Designing a nanobody against a PAC domain-containing protein

The target is a PAC domain-containing protein from the Bacteroidota/Chlorobiota group, possibly a single domain of it: MKIEISNGELVDKWTIVTIKLERIEDDAALENIRRESNLLTEGIQHLKVSNDLIGKLLEINIALWDVEDTLREMEGKQEFGEEFINTARSVYLLNDDRARIKKEINEQTNSLLVEEKSYKEYEVK

The starting binder is a nanobody of 113 residues: DVQLQASGGGSVQAGGSLRLSCVASQNIFPGTPSGWYRQVPGSQRERVALIMRNVTGIAGSVEGRFTISRDNAKNSIYLQMNNLKPEDSAVYYCRALKRPGYWGQGTQVTVSS

The two are predicted to dock like this:
């Protein structure tokens, strides 16, 4: 059984998988990630998502990855001062941005459907 | 150990074109998301273009004017900049999205009106 996801979720997963392919070194994990990447790449090739939104989402997910690594390093050194707090606060701020961009992607693909309806209305008028 | 070397900057009049090059000392670009960023003094670096496998992410402010490409045989990525505007003036940096990040040294682009 296939589970449908939003276009924003599809692009989001694709950017995350792209980062994983670059950063994960475990060969067994990489095989699974490549398989997922191939499926997602097929799905993305059919989307009409602007390059700007894809780039924004990739940047946000790179930032989240880096922030989470930083928090793990601070946790290991037991450094829980102001920098830890500010870094941890950035996680939810970045996730808010991520959700906003995914919504924009959904709207853009829905805007393409709405644009088609609007285009027909304008042309008939 | 891996070095990125950016070149191709310079001065050009508005409407002109430039092609930036970023050469890696080792073959890292084929599987590595890579791109170009720019910075004016006093501002954060902003994404201009990314290339990742078969997909590009081009900033809206330059969409239709800038194109990113990769040449694996030359260990290089490129930024073709057409119809340049004064607001495109900045230091341009290339980056490979590895951990740690691989940044090239910047190349200055100056567009006069």
């Amino acid at each position: 059984m296939k589970i449908e996801i939003s276009n924003g979720e599809l692009v989001d997963k694709w950017t995350i998988v792209t980062i994983k392919l670059e950063r994960i070194e475990d060969d067994a994990a990489l095989e699974n990630i490549r398989r997922e990447s191939n499926l997602l790449t097929e799905g993305i090739q059919h989307l009409k998502v602007s390059n700007d939104l894809i780039g924004k989402l990739l940047e946000i997910n790179i930032a989240l990855w880096d922030v989470e690594d930083t928090l793990r390093e601070m946790e290991g050194k037991q450094e829980f001062g102001e920098e830890f707090i500010n870094t941890a606060r950035s996680v939810y701020l970045l996730n808010d941005d991520r959700a906003r961009i995914k919504k924009e992607i959904n709207e853009q693909t829905n805007s393409l459907l709405v644009e088609e309806k609007s285009y027909k209305e304008y042309e008939v008028k | 150990d891996v070095q990125l070397q950016a070149s191709g900057g310079g001065s050009v009049q508005a409407g002109g074109s430039l092609r930036l090059s970023c050469v890696a000392s080792q073959n890292i670009f084929p599987g590595t998301p890579s791109g170009w960023y720019r910075q004016v003094p006093g501002s954060q670096r902003e994404r201009v273009a990314l290339i990742m496998r078969n997909v590009t992410g081009i900033a809206g402010s330059v969409e239709g004017r800038f194109t990113i490409s990769r040449d694996n045989a030359k260990n290089s990525i490129y930024l073709q900049m057409n119809n340049l505007k004064p607001e495109d003036s900045a230091v341009y940096y290339c980056r490979a999205l590895k951990r740690p990040g691989y940044w090239g040294q910047g190349t200055q682009v100056t567009v006069s009106s």

The site lies on target helices. One stretch contributes Trp14, Thr18, Leu21, Glu22 and Arg23, and another runs from Asn51 to Glu73, mixing the hydrophobic Ile54, Leu58 and Ile62 with acidic residues such as Glu59 and Asp66. Nanobody residues are numbered sequentially along the chain. All structures and binding effects described here are computed rather than observed. Each design alters the template, meaning the best design so far. At first this is the starting binder, which cannot be placed reliably on the target.

Design 1 makes the change M52W in CDR2, where the binder's Met52 has no assignable contacts. With the template as the baseline, it lowers predicted affinity. The binding mode remains undefined, so no contact explains the loss.

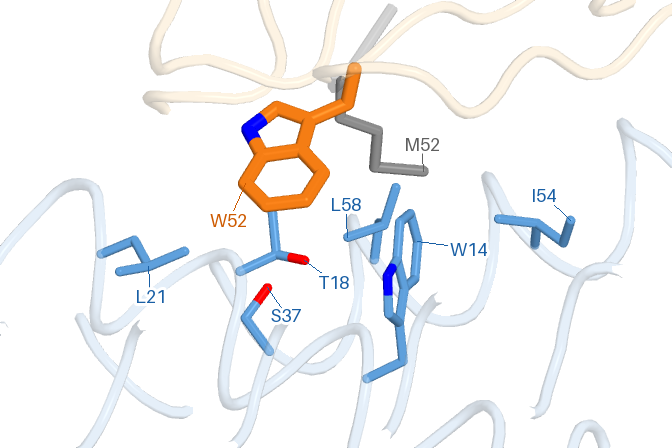
M52W near target Trp14, Thr18, Leu21 and Leu58, with the old side chain gray, the new one orange and target residues blue. In every panel, a dashed line is a polar contact in that particular model; the text follows the consensus of the predictions, so the two can differ.

Design 2 makes R99A, shortening a CDR3 arginine whose partners are likewise unknown. In this binder, the change impairs predicted binding. The placement is still uncertain, although losing a positive charge might be costly near so acidic a surface.

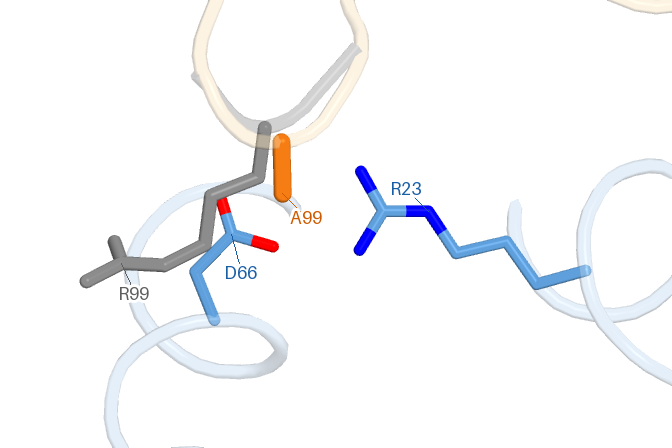
R99A with target Arg23 and Asp66, the old binder laid onto the new pose.

Design 3 combines R53K in CDR2 with L97M in CDR3, neither position having known contacts. Upon these changes, the complex is predicted to form more readily, and this design becomes the template. The binder now has a defined position. Its Lys53 hydrogen-bonds to the backbone of target Leu21 and, through its own backbone, to Glu22. Its Met97 rests against target Glu59 and Ile62 and makes a backbone hydrogen bond to Arg23. The pair may help by engaging both stretches of the site.

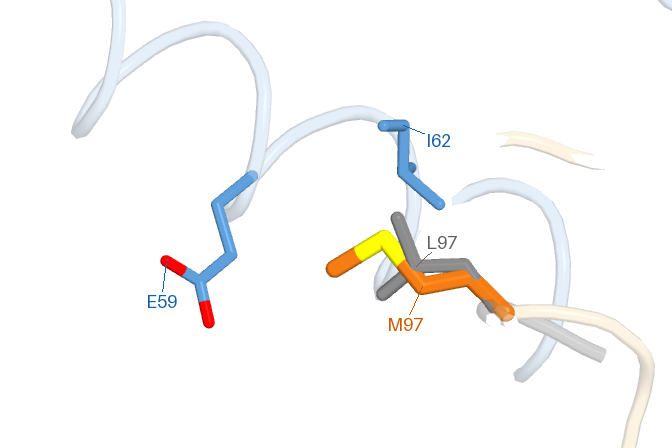
L97M with target Glu59 and Ile62, the old binder laid onto the new pose.

Design 4 makes L50F in CDR2, where Leu50 grazes target Gly55 and Leu58. Relative to the template, it sharply lowers predicted affinity. The binder can no longer be placed with confidence, perhaps because a rigid ring does not fit so close to the helix.

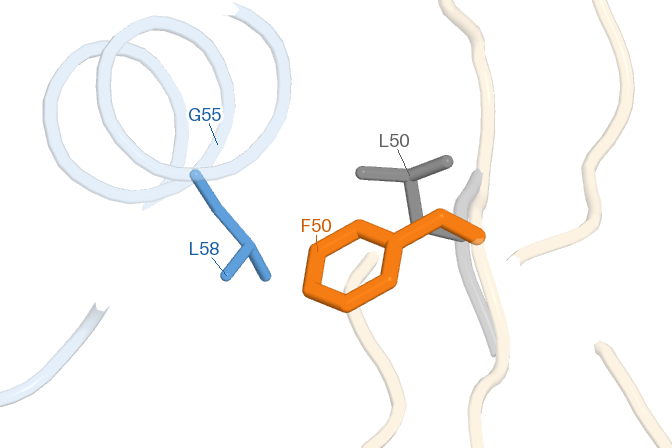
L50F with target Gly55 and Leu58, the variant laid onto the template's pose.

Design 5 makes R99Y, replacing an arginine that forms a salt bridge with target Glu73. The change has essentially no effect on predicted binding, and the template stands. Tyr99 lies against target Asp66 and Val67 and makes a backbone hydrogen bond to Asp66, while the binder's Met97 loses its bond to Arg23. The new contacts appear to offset the lost ones.

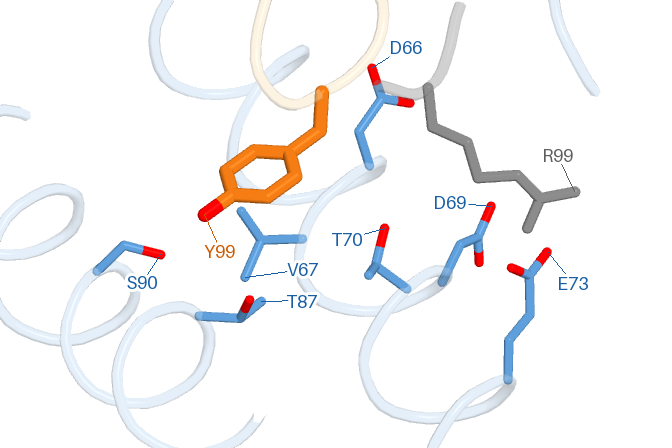
R99Y with target Asp66, Val67, Asp69, Thr70 and Glu73.

Design 6 makes N54L in CDR2, where Asn54 has no lasting contact with the target. The modelled complex forms more readily, and Leu54 joins the template. It nestles against target Leu21, so the gain probably comes from covering a hydrophobic side chain that the polar asparagine left unused.

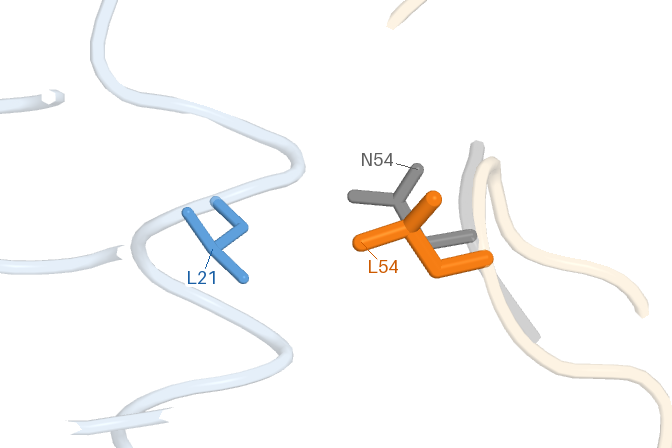
N54L with target Leu21.

Design 7 makes K98P at a CDR3 lysine that has no persistent target partner. Against the template, it greatly lowers predicted affinity, and the defined binding mode disappears. Proline restricts the backbone and removes an amide hydrogen, so it may distort the loop that presents the binder's Met97 and Arg99.

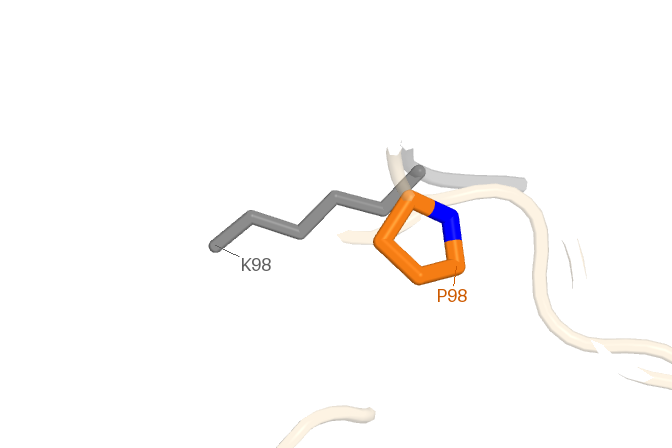
K98P, with no target residue close enough to be drawn.

Design 8 combines M52D, I58L and R99G. In the template, Met52 lies against target Thr18, Ile19, Glu22 and Leu58, and the CDR2 residue Ile58 brushes Asn51 and Asp52. Arg99 runs along target Asp66, Asp69 and Thr70, hydrogen-bonding to the Asp69 backbone and pairing with Glu73. Together, the changes severely impair predicted binding, leaving no reliable placement. An aspartate beside target Glu22 and the loss of the arginine are both plausible causes, but the effects cannot be separated.

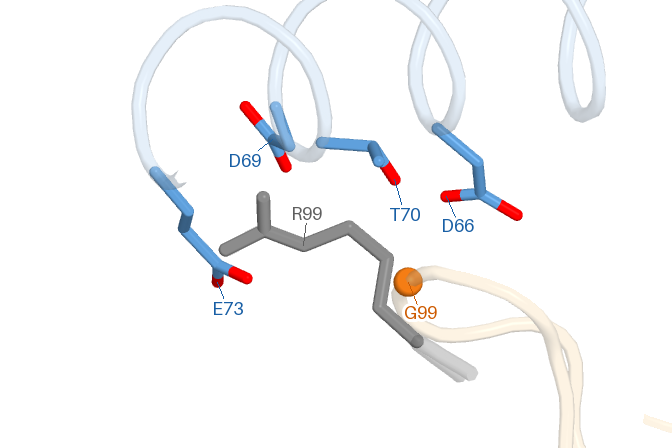
R99G with target Asp66, Asp69, Thr70 and Glu73.

Design 9 makes M52Y, replacing the methionine that sits among target Thr18, Ile19, Glu22 and Leu58. The complex is predicted to form far less readily, and its arrangement becomes uncertain. Since tryptophan also fared poorly here, the space seems to suit a slender, flexible chain better than an aromatic ring.

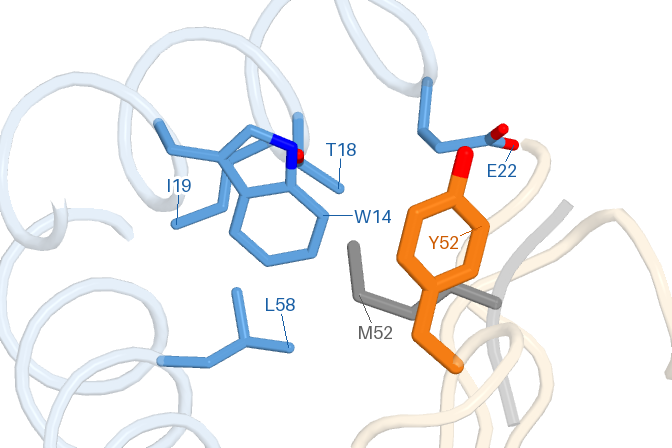
M52Y with target Trp14, Thr18, Ile19, Glu22 and Leu58.

Design 10 makes M97L, restoring the original residue where Met97 contacts target Glu59 and Ile62 and bonds to Arg23. Predicted affinity stays near the baseline, and the template keeps methionine. Leu97 covers the same Glu59 and Ile62, although the Arg23 bond is lost, as is a salt bridge from binder Arg70 to target Glu22. Either hydrophobic residue seems to serve, which suggests that R53K mattered more in design 3, though the template has since changed.

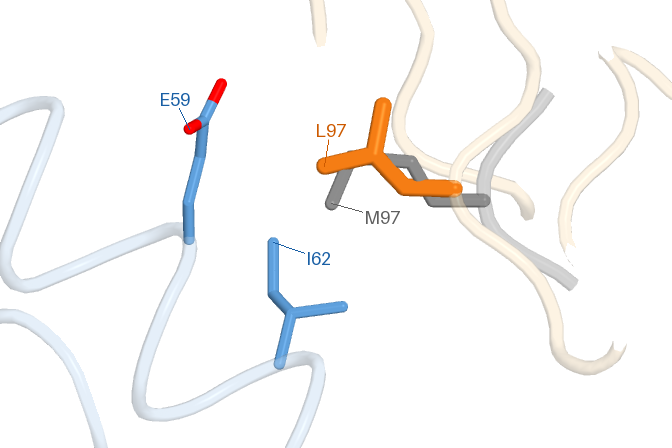
M97L with target Glu59 and Ile62.

Design 11 combines G31K, K98P and R99K. Gly31, in CDR1, lightly touches target Glu22 and Arg23, Lys98 has no steady partner, and Arg99 reaches along the helix from Asp66 to Glu73. These changes strongly impair predicted binding, and no dependable binding mode remains. K98P was very damaging alone, so little can be learned about the two new lysines.

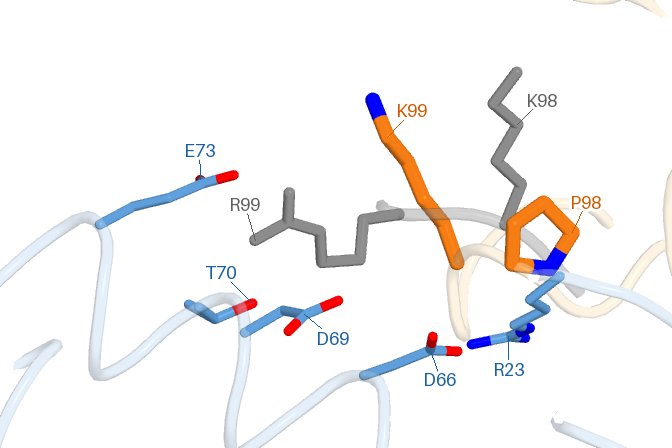
R99K and K98P with target Arg23, Asp66, Asp69, Thr70 and Glu73.

Design 12 combines G31V, L54I and R99N, altering the residues next to target Glu22 and Arg23, Leu21, and the Asp66 to Glu73 patch, respectively. The computed complex forms much less readily and has no settled geometry. Valine may crowd position 31, and asparagine lacks arginine's reach and charge, but no single change can be blamed.

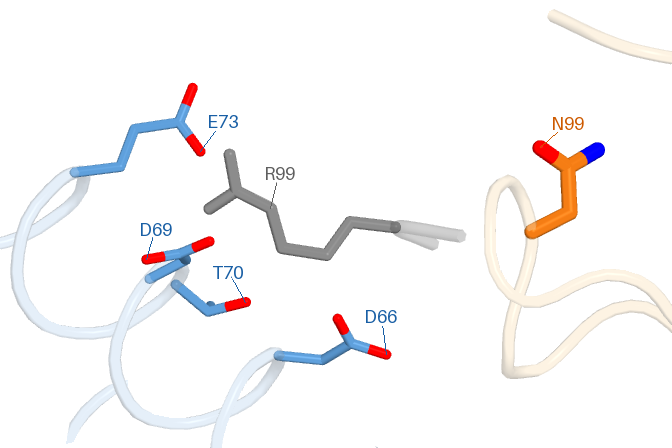
R99N with target Asp66, Asp69, Thr70 and Glu73, the variant laid onto the template's pose.

Design 13 makes V55I in CDR2, where Val55 rests on target Trp14 and Thr18. Compared with the template, it lowers predicted affinity. Ile55 keeps the same neighbors, but binder Glu63 loses a hydrogen bond to target Asn51, and binder Arg70 loses its salt bridge to Glu22. The extra methylene may nudge the binder enough to break these distant links.

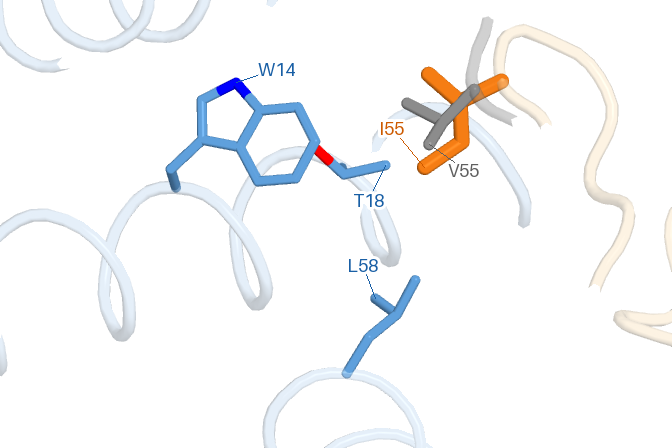
V55I with target Trp14, Thr18 and Leu58.

Design 14 makes T32F in CDR1, where the Thr32 backbone hydrogen-bonds to target Glu22. In this binder, the change greatly impairs predicted binding, and the placement becomes unreliable. Phenylalanine has the same backbone, so its large nonpolar ring is the likely problem beside target Glu22 and Arg23.

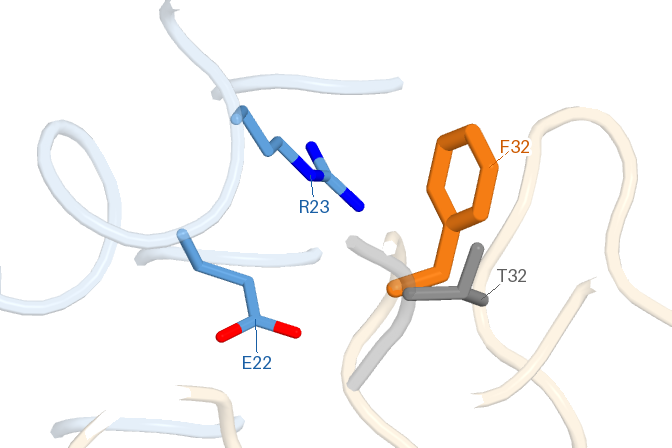
T32F with target Glu22 and Arg23, the variant laid onto the template's pose.

Design 15 pairs G31D with R99Y, changing the glycine near target Glu22 and Arg23 and the arginine that pairs with Glu73. The complex is predicted to form far less readily. Tyr99 again contacts target Asp66 and Val67, but Asp31 finds no stable partner. Binder Thr32, Val55 and Glu63 lose their contacts with target Glu22, Trp14 and Asn51, respectively. Because R99Y was neutral in an earlier template, suspicion falls on Asp31, which Glu22 may repel.

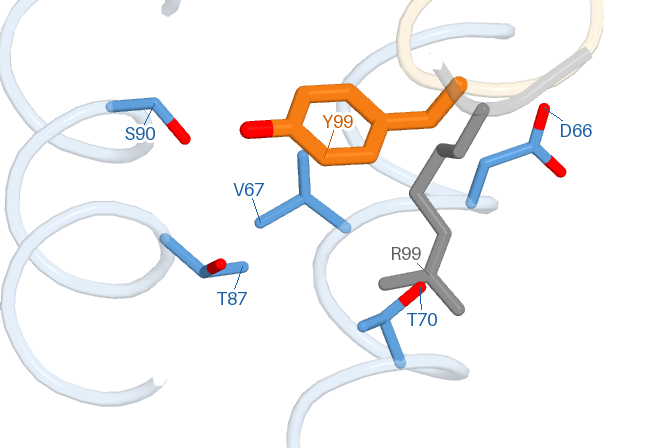
R99Y with target Asp66, Val67 and Thr70, the old binder laid onto the new pose.

Design 16 makes G31H alone, at the glycine that skims target Glu22 and Arg23. It lowers predicted affinity far below the baseline, and the binder loses its defined position. Every design with a side chain here has fared badly, suggesting that the loop needs glycine's small size or backbone freedom.

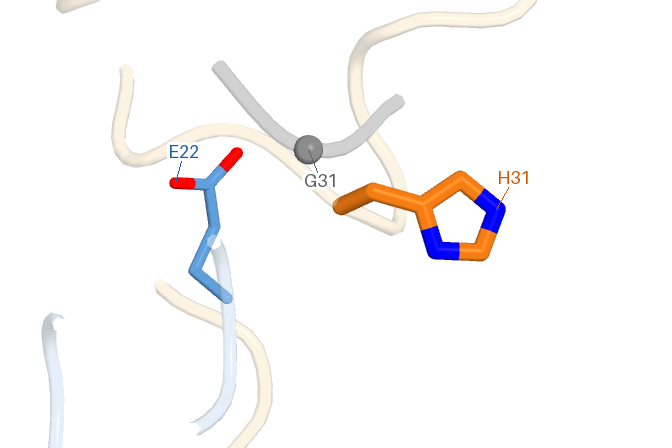
G31H with target Glu22.

Design 17 pairs T32H with R99T, replacing the threonine bonded to target Glu22 and the arginine spanning Asp66 to Glu73. Introduced together, they impair predicted binding. His32 preserves the backbone bond, so a polar ring can be accommodated in this binding mode, whereas Thr99 reaches only Asp66. The reduced coverage at position 99 may explain the loss, although histidine could contribute.

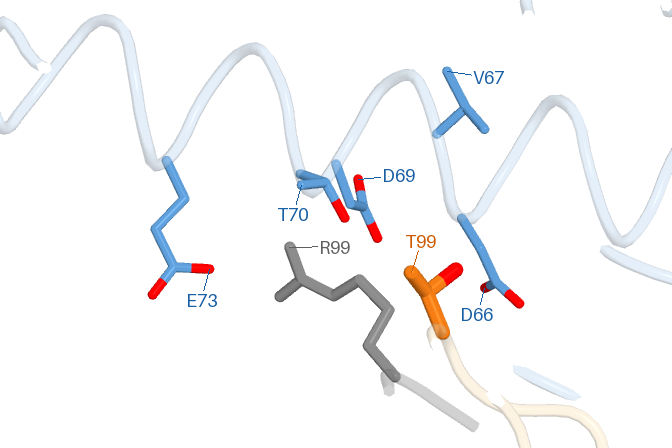
R99T with target Asp66, Val67, Asp69, Thr70 and Glu73.

Design 18 makes G57L in CDR2, where Gly57 has no consistent target contact. The modelled complex forms far more readily, and Leu57 enters the template. It settles against target Ile54, probably burying hydrophobic surface that glycine could not reach.

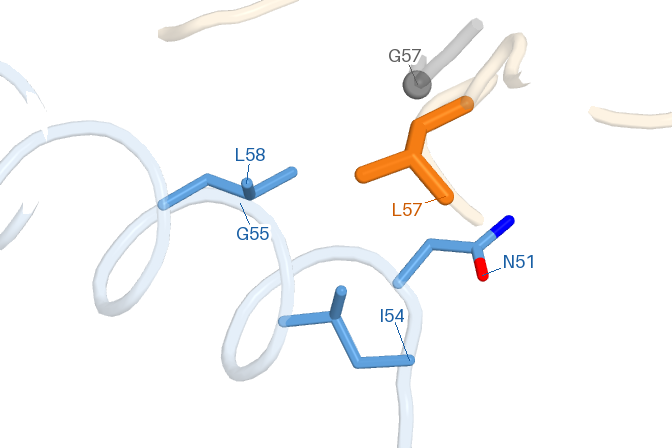
G57L with target Asn51, Ile54, Gly55 and Leu58.

Design 19 combines T32S, P33V and L54V. The Thr32 backbone bonds to target Glu22, its CDR1 neighbor Pro33 lies against Glu22 and Ile62, and Leu54 covers Leu21. With the template as the baseline, these changes raise predicted affinity and are kept. Ser32 retains the bond, Val33 contacts Ile62, and Val54 still covers Leu21. Binder Gly31 gains a backbone hydrogen bond to Glu22, and binder Arg47 shifts its packing from Glu59 to Lys56. Binder Leu50 loses contact with target Leu58, as Met52 does with Thr18. A less constrained CDR1 may fit better around Glu22, but the credit cannot be divided among the changes.

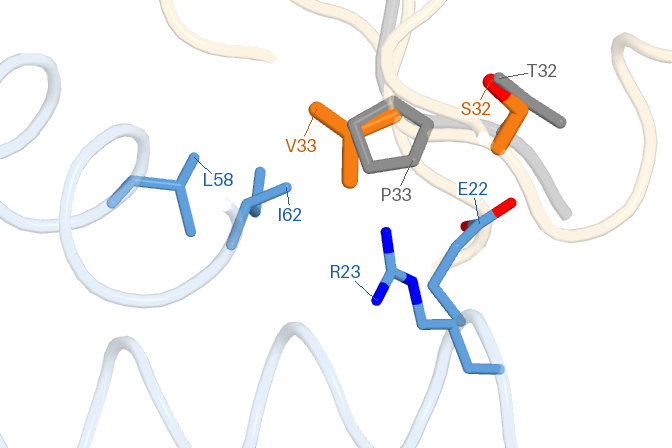
P33V and T32S with target Glu22, Arg23, Leu58 and Ile62.

Design 19 is the best overall, with a confidently modelled interface and far stronger predicted binding than the starting nanobody. It carries T32S, P33V, R53K, N54V, G57L and L97M: DVQLQASGGGSVQAGGSLRLSCVASQNIFPGSVSGWYRQVPGSQRERVALIMKVVTLIAGSVEGRFTISRDNAKNSIYLQMNNLKPEDSAVYYCRAMKRPGYWGQGTQVTVSS

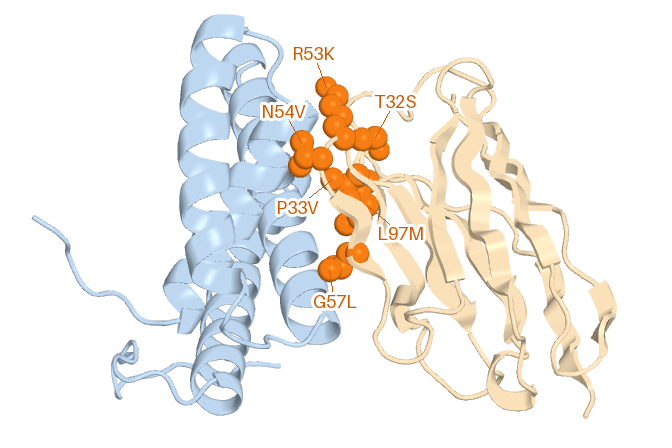
The final complex, with the target pale blue, the binder pale orange and side chains that differ from the start shown as orange spheres.

For this target, the predictions favor aliphatic side chains over its hydrophobic patches. In the binder, Val55 meets target Trp14, valine or leucine at 54 meets Leu21, Leu57 meets Ile54, and Met52 meets Leu58. Target Ile62 is covered by Val33 and by methionine or leucine at 97. The clearest single gains come from adding leucine at positions 54 and 57, which previously made no steady contact.

The predictions also favor hydrogen bond donors and positive charges facing the acidic residues. Target Glu22 is held by the backbones of binder Gly31, Ser32 and Lys53 and by a salt bridge from framework Arg70. Target Glu59 pairs with binder Arg47 and Arg95 and hydrogen-bonds to Tyr37, while Arg47 also pairs with Asp52, although these binder residues were never varied. Position 99 appears to need a large side chain, either arginine reaching target Glu73 or tyrosine lying against Asp66 and Val67.

The predictions argue against aromatic rings at binder positions 50 and 52, phenylalanine at 32, isoleucine at 55, proline at 98 and replacement of Gly31. Less certainly, they disfavor short side chains at 99 and new acidic residues near target Glu22.